A glutamate on the side of a helix is the landmark of this site, with several residues of one binder loop gathered around it and a patch of greasy side chains nearby. It belongs to a DNA binding protein from an unclassified member of the Microviridae, and the sequence used here may be just one domain of it.

The target sequence: MILKVFTVYDSKVEAFLPPFFMKSKGEAVRGFTEVCNDSKSNFFKYPEDYTLFEVGSFDDATGKFDLHKTLVSIGLGVEFKKVADAKA

The starting binder, a nanobody: QVKLEESGGGLVQAGGSLRLSCAASGRTSTIYEVGWFRQTPGKERELVAAIEWSSGYTHYADSVKGRFTISRDNAKSTVYLQMNSLKPEDTAVYYCAARRLFDDKVYWGPGTQVTVSS

Co-folded model of the target and the binder:
Amino acid sequence: MILKVFTVYDSKVEAFLPPFFMKSKGEAVRGFTEVCNDSKSNFFKYPEDYTLFEVGSFDDATGKFDLHKTLVSIGLGVEFKKVADAKA
Amino acid sequence: QVKLEESGGGLVQAGGSLRLSCAASGRTSTIYEVGWFRQTPGKERELVAAIEWSSGYTHYADSVKGRFTISRDNAKSTVYLQMNSLKPEDTAVYYCAARRLFDDKVYWGPGTQVTVSS
């Protein structure tokens, strides 16, 4: 099974959060979108500080990572906030 | 937030079966792992089984391997524990627990009693 590897960059701390694994980019985007719209989260409060990245993939049959040459930006937290901003 | 609610506990004779359910509600898109724990009075909670939300990977305590099966219904945001060949030693309060992405907290259900009579 191939799992995709993701992380989030926090620009205020200047560090990446621990990576996480999903079967698809869609699952990662869904989870990140939910947290960006959770009023109790820092992602909601400071959406301009958090960027979702795809790191690469992991193959559980071999134990090997296949990393992107550079982190692939999926988007900044502000891009995932609900409502009128989606029309701009 | 995530709310967890267990069901399916009760009294059963040794050798019998029960199926526990853990229904997750609220912000479930960030759940990445769900586990079942059990606790007897005076002891710490012990892991029974766990399932990773996206991959479907499962883990079992040695004491339950071959007897218990953890599974997930993706459409219902529900995790099950099928408990077969129950023993009196399986008597405990069973708790559902979840971990979320971007959150260090473990979210617990209120627990359900399982009693296995000899």

Residues are numbered sequentially along each chain, not by an antibody scheme. Every structure and outcome here is a computed prediction that no experiment has checked. Each variant makes substitutions in the parent sequence, meaning the best design so far, and is compared with it.

The first variant changes Ser29 to Lys, Tyr57 to Phe and Phe102 to Ala. In the binding loops, Ser29 (CDR1) hydrogen bonds to target Glu34, Tyr57 (CDR2) hydrogen bonds to target Asp60, and Phe102 (CDR3) nestles against target Val8, Leu17, Phe20, Val35 and Phe43. Should we expect a downgrade?

Result: Yes, a large predicted downgrade. No reliable binding position emerges. Two hydroxyls and a buried ring disappear together, so the blame cannot be divided.

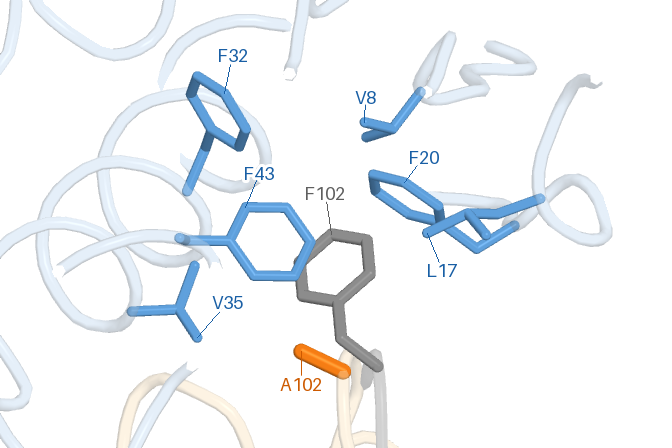
Phe102 to Ala laid onto the parent's pose near target Val8, Phe20 and Phe43, with the old side chain gray, the new one orange and target residues blue. In every panel, a dashed line is a polar contact in that particular model; some don't hold up in repeat predictions, and the text doesn't count them.

Ser29 also rests against target Arg30. Does Ser29 to Asn, alone, favor or disfavor binding?

Result: Neither, by prediction, and the parent stays. Asparagine reproduces serine's contacts with target Arg30 and Glu34, so a small amide seems able to stand in for the hydroxyl.

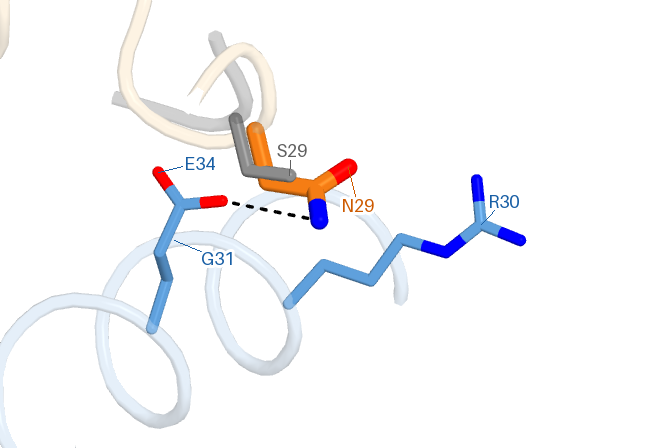
Ser29 to Asn beside target Arg30, Gly31 and Glu34.

Binder Arg27 forms a salt bridge with target Asp38 and a hydrogen bond to the backbone of target Asn37. With Arg27 to Gln and Phe102 to Thr, in the greasy patch, would the binder hold on more firmly?

Result: No, it is predicted to hold far less firmly, with no convincing placement. Small, polar threonine is plausibly a poor filler for that patch, though the charge is lost too.

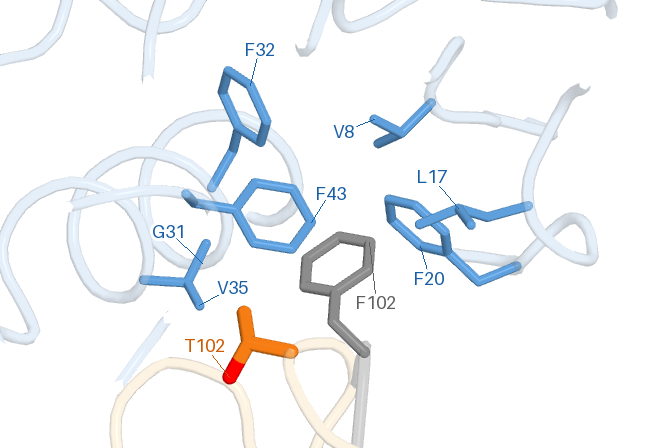
Phe102 to Thr laid onto the parent's pose near target Val8, Phe20 and Phe43.

Binder Leu101 leans on target Phe20. What would you expect from Leu101 to Ser together with Arg27 to Ser, which removes that same salt bridge?

Result: Probably much weaker binding, and the modelled complex is again uncertain. Serine can neither cover an aromatic ring nor supply a charge, and either loss could matter.

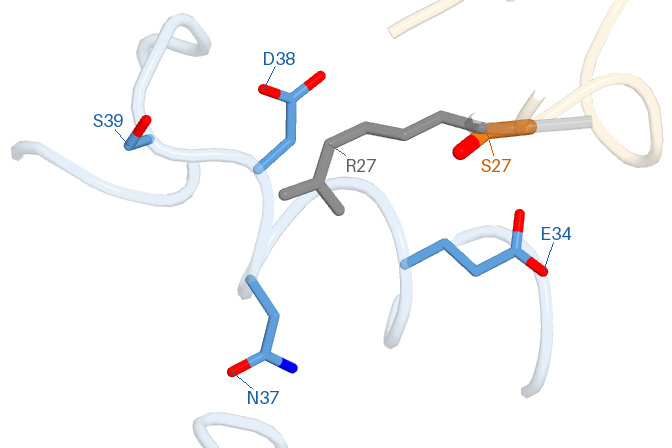
Arg27 to Ser near target Glu34, Asn37 and Asp38.

Next come Ser29 to Ala and Tyr57 to Lys. These residues hydrogen bond to target Glu34 and Asp60 respectively, and the tyrosine also touches target Met1 and Leu3. Is this a downgrade?

Result: Yes, the prediction is far worse and offers no trustworthy pose. Lysine might pair with an aspartate, but it lacks tyrosine's flat surface, while alanine has no side chain hydrogen bond to give.

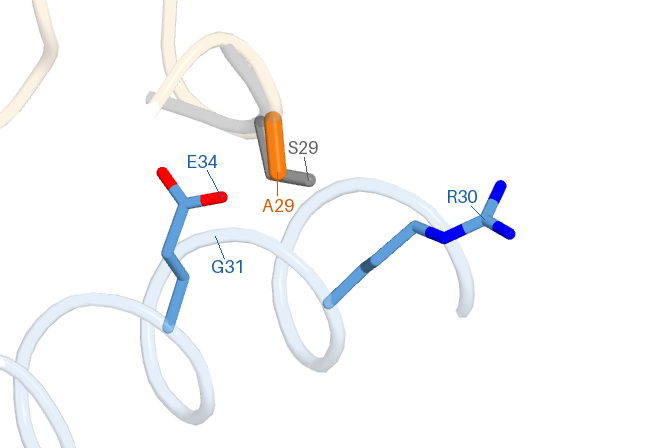
Ser29 to Ala laid onto the parent's pose beside target Arg30 and Glu34.

Binder Ser54 lies against target Met22 and hydrogen bonds to target Glu27 and the Lys23 backbone. Does Ser54 to Arg, paired with Tyr57 to His beside target Asp60, favor binding?

Result: It strongly disfavors predicted binding, leaving the placement unresolved. Arginine may be too long for serine's niche, or histidine too short to do tyrosine's job.

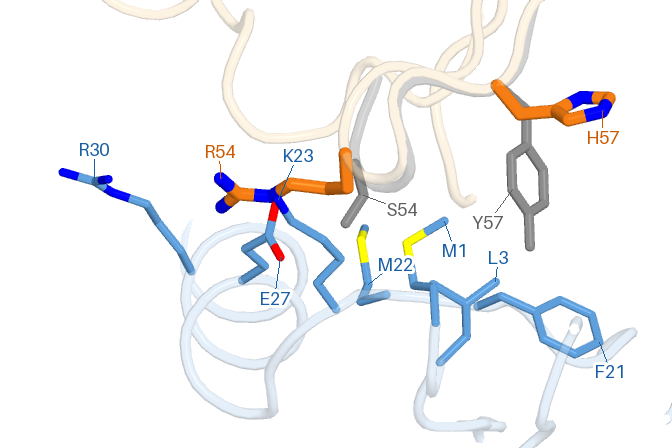
Ser54 to Arg and Tyr57 to His laid onto the parent's pose near target Leu3, Met22, Lys23 and Glu27.

Asp104, in CDR3, has no steady contact with the target. Would Asp104 to Ser give a firmer hold?

Result: No, the predicted hold is about as firm as before, and the parent stays. Serine makes no lasting contact either, so the charge seems to matter little here.

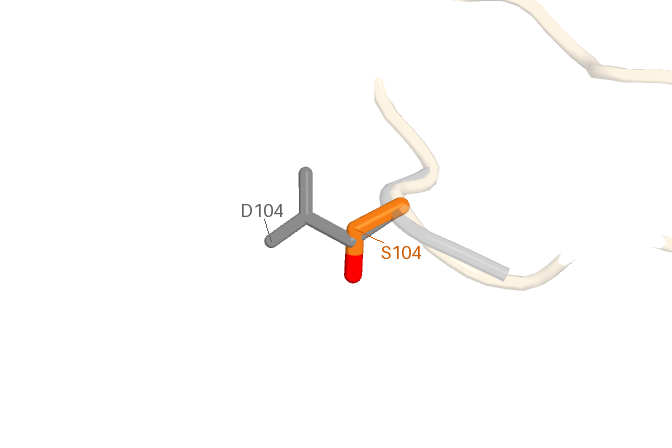
Asp104 to Ser, with no target residue close enough to draw.

The next variant combines Arg27 to Ser, Thr30 to Ser and Phe102 to Leu. Arg27 pairs with target Asp38, Thr30 touches target Gly31 and bonds through its backbone to target Glu34, and Phe102 occupies the greasy patch. What should this do to binding?

Result: Probably strengthen it, and all three substitutions enter the parent sequence. Leu102 sits against target Val8, Phe20, Phe32 and Phe43. Ser30 adds a side chain hydrogen bond to target Glu34 as Ser29 loses its own, and the unchanged binder Tyr32 now reaches target Phe20, Met22 and the Phe21 backbone.

Leucine may let the loops settle differently while keeping the patch covered, but no substitution can claim sole credit. The Arg27 salt bridge is dispensable in this setting, which casts suspicion on Leu101 to Ser in the earlier pair.

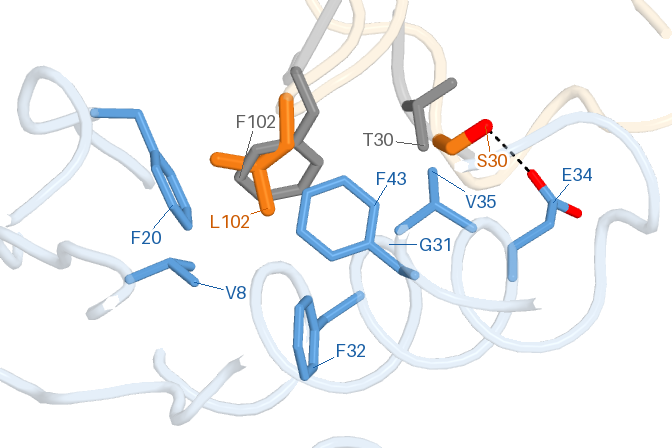
Phe102 to Leu and Thr30 to Ser among target Val8, Phe20, Phe32, Glu34 and Phe43.

Ser29 now holds target Glu34 through its backbone alone, and binder Glu52 has no steady target contact. Is Ser29 to Asn with Glu52 to Met a downgrade?

Result: No, a predicted upgrade, and both are carried forward. Asn29 restores the side chain bond to target Glu34 and the contact with target Arg30, while Met52 finds no steady partner. Asparagine made no difference earlier, so either it now has a gap to fill or Met52 helps indirectly.

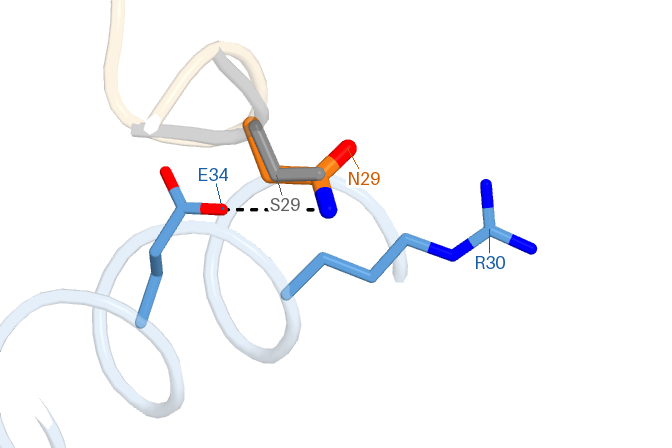
Ser29 to Asn beside target Arg30 and Glu34.

Binder Ser55 touches target Met1 and Leu3. Does Ser55 to Tyr, along with Asp104 to Ser at a position still out of contact, favor or disfavor binding?

Result: It favors predicted binding, and both join the parent sequence. Tyr55 lies on target Leu3 and Phe21, while binder Tyr57 gives up its contact with that leucine. A ring suits these hydrophobic neighbors and is the likelier contributor, since Asp104 to Ser alone was neutral in an earlier parent.

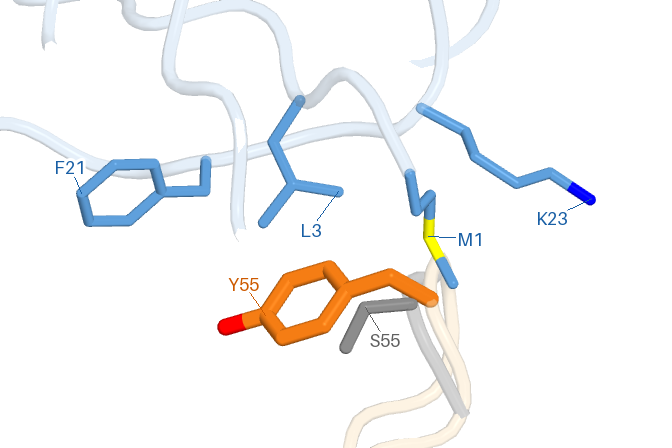
Ser55 to Tyr near target Met1, Leu3, Phe21 and Lys23.

Ser30 hydrogen bonds to target Glu34, and Leu101 now touches target Phe20, Met22 and Gly31. Would Ser30 to Glu with Leu101 to Arg hold the target more firmly?

Result: No, far less firmly by prediction, with no dependable pose. The likely problems are an acid placed beside an acid and a charge pushed onto a nonpolar surface.

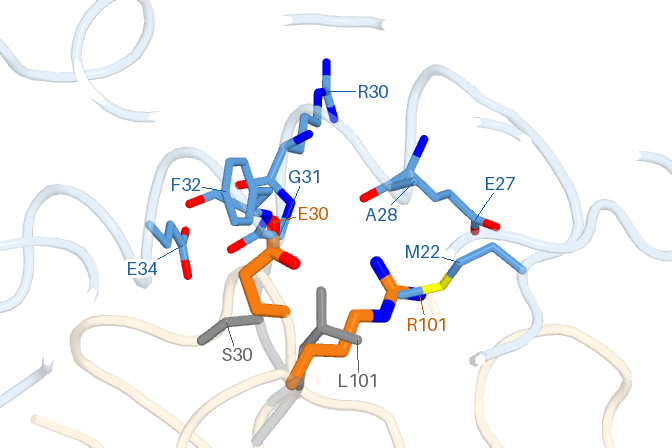
Leu101 to Arg and Ser30 to Glu laid onto the parent's pose near target Met22, Gly31 and Glu34.

Tyr57's remaining contact is its hydrogen bond to target Asp60. What would you expect Tyr57 to Trp to do?

Result: Probably nothing to predicted binding, so tyrosine stays. Tryptophan also bonds to target Asp60 and adds contact with target Leu3 and Phe58, without a clear benefit. Either large ring with a hydrogen bond donor appears to serve.

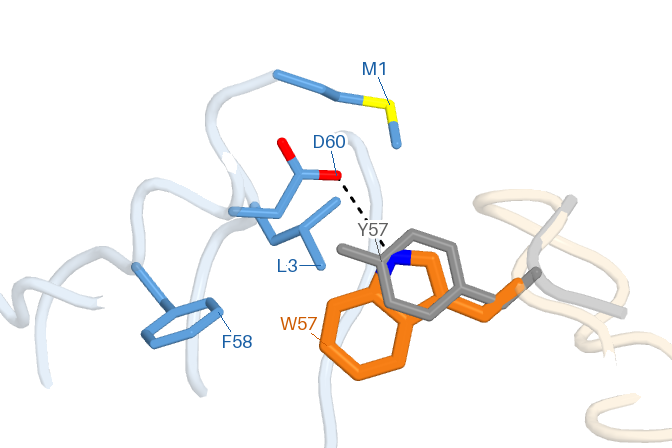
Tyr57 to Trp near target Leu3, Phe58 and Asp60.

Binder Thr28 only grazes target Glu34, while Ser54 hydrogen bonds to target Glu27. Should Thr28 to Asp with Ser54 to Asp count as a downgrade?

Result: Yes, a predicted downgrade. Asp28 remains peripheral, but Asp54 trades the hydrogen bond to target Glu27 for a close approach of like charges, the likely cost. Binder Asn29 also loses its side chain bond to target Glu34.

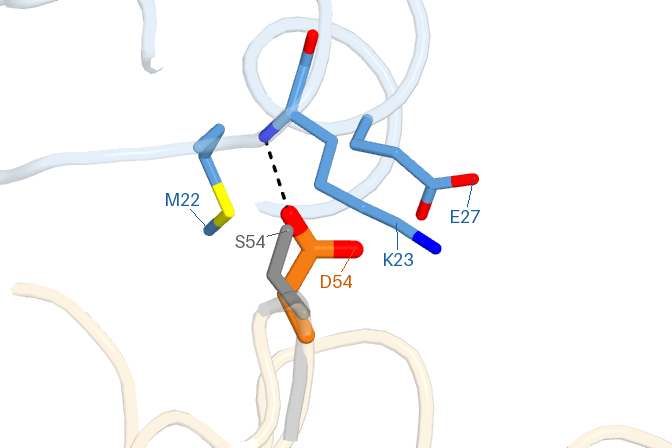
Ser54 to Asp beside target Met22, Lys23 and Glu27.

Tyr55 covers target Leu3 and Phe21, and binder Arg100 forms a salt bridge with target Asp38. Do Tyr55 to Ile and Arg100 to Ser favor binding?

Result: They strongly disfavor it in the prediction. Ile55 keeps both contacts and adds target Met22, but Ser100 has no steady partner, and binder Ser30 loses its side chain bond to target Glu34. The missing salt bridge is the leading suspect, though it is not tested alone.

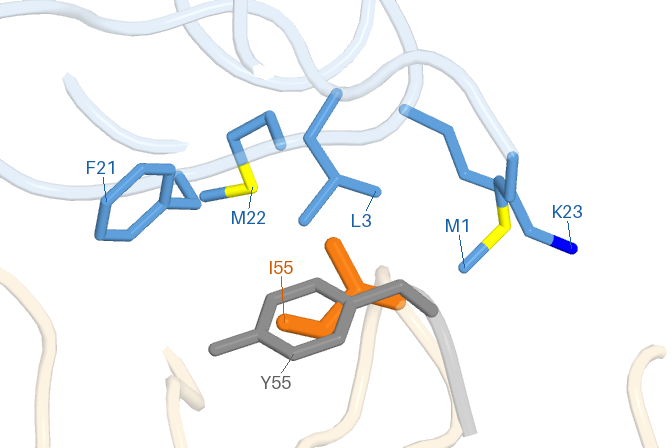
Tyr55 to Ile near target Leu3, Phe21 and Met22.

Lys105, in CDR3, makes no steady target contact. With Lys105 to Gly, would the binder hold on more firmly?

Result: Yes, it is predicted to hold more firmly, and Gly105 is carried forward. Glycine makes no steady contact itself. Elsewhere, binder Ser27, Tyr55 and Arg100 gain packing against target Glu34, Lys23 and Asp38 respectively, while Ser30 keeps only its backbone bond to Glu34. A more flexible loop may help, but the contacts do not clearly explain the gain.

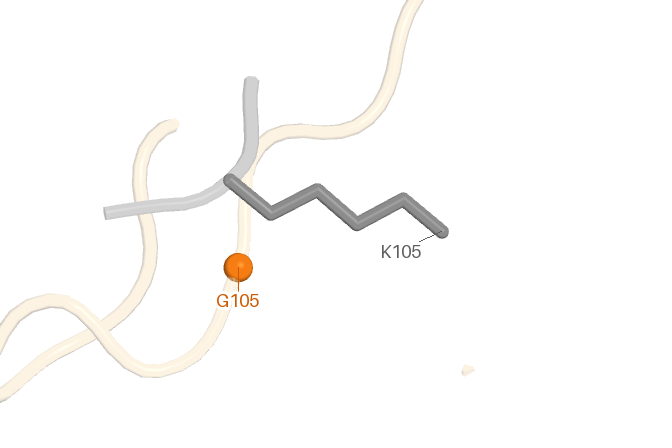
Lys105 to Gly, with no target residue close enough to draw.

Ser27 touches target Glu34, Ser54 bonds to target Glu27 and the Lys23 backbone, and Arg100 pairs with target Asp38. What would you expect from Ser27 to Thr, Ser54 to Asn and Arg100 to Tyr?

Result: Probably much weaker binding, as modelled. Thr27 and Asn54 preserve the serines' contacts, whereas Tyr100 merely brushes target Asp38. Both variants lacking Arg100 fare badly, which strengthens the case for its charge.

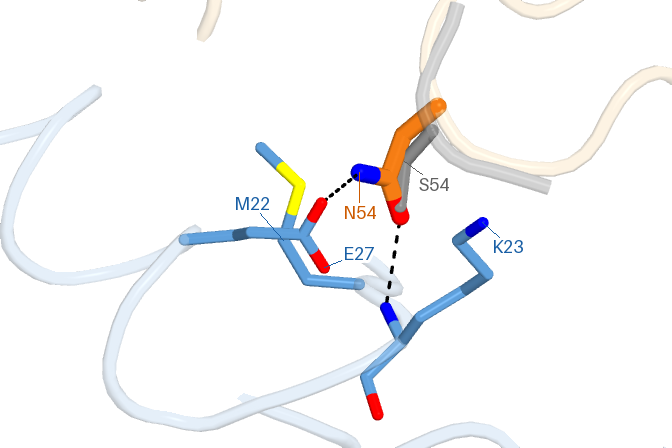
Ser54 to Asn beside target Met22, Lys23 and Glu27.

Ser30 bonds through its backbone to target Glu34, Tyr55 lies on target Leu3, Phe21 and Lys23, and Leu102 fills the greasy patch. Is a variant with Ser30 to Tyr, Tyr55 to Asn and Leu102 to Glu a downgrade?

Result: Yes, a large predicted downgrade, with no credible placement. Burying glutamate among phenylalanines should be costly, though added bulk at binder position 30 and the lost ring at 55 may contribute.

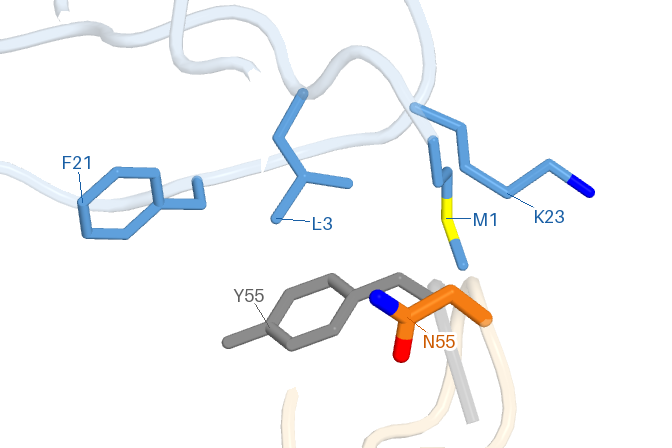
Tyr55 to Asn laid onto the parent's pose near target Leu3, Phe21 and Lys23.

The best design overall is the Lys105 to Gly variant, which also carries Ser27, Asn29, Ser30, Met52, Tyr55, Leu102 and Ser104. Its predicted binding is far better than the start's, and its interface is modelled with confidence.

The final sequence: QVKLEESGGGLVQAGGSLRLSCAASGSTNSIYEVGWFRQTPGKERELVAAIMWSYGYTHYADSVKGRFTISRDNAKSTVYLQMNSLKPEDTAVYYCAARRLLDSGVYWGPGTQVTVSS

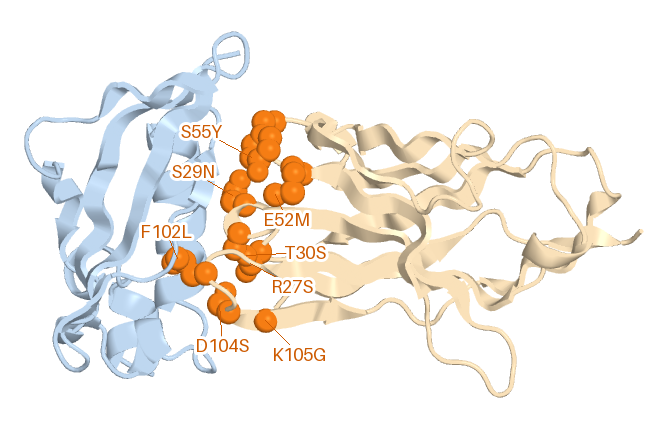
The final complex, with the target pale blue, the binder pale orange and side chains that differ from the start as orange spheres.

The predictions favor a hydrophobic center: binder Leu102 against target Val8, Phe20, Phe32 and Phe43, and binder Leu101 against target Phe20, Met22 and Gly31. Binder Tyr32 and Tyr55 extend that cover along the target strands.

Around the center, they favor partners for the target's acids. That means small polar residues at binder positions 29 and 30 for Glu34, serine at 54 for Glu27, tyrosine or tryptophan at 57 for Asp60, and arginine at 100 for Asp38. Glycine at binder position 105 also helps, apparently indirectly.

They disfavor polar or charged side chains at binder positions 101 and 102, acids facing the target's acids, and the loss of Arg100. Those warnings come from variants with several substitutions, so each remains an inference about the individual position.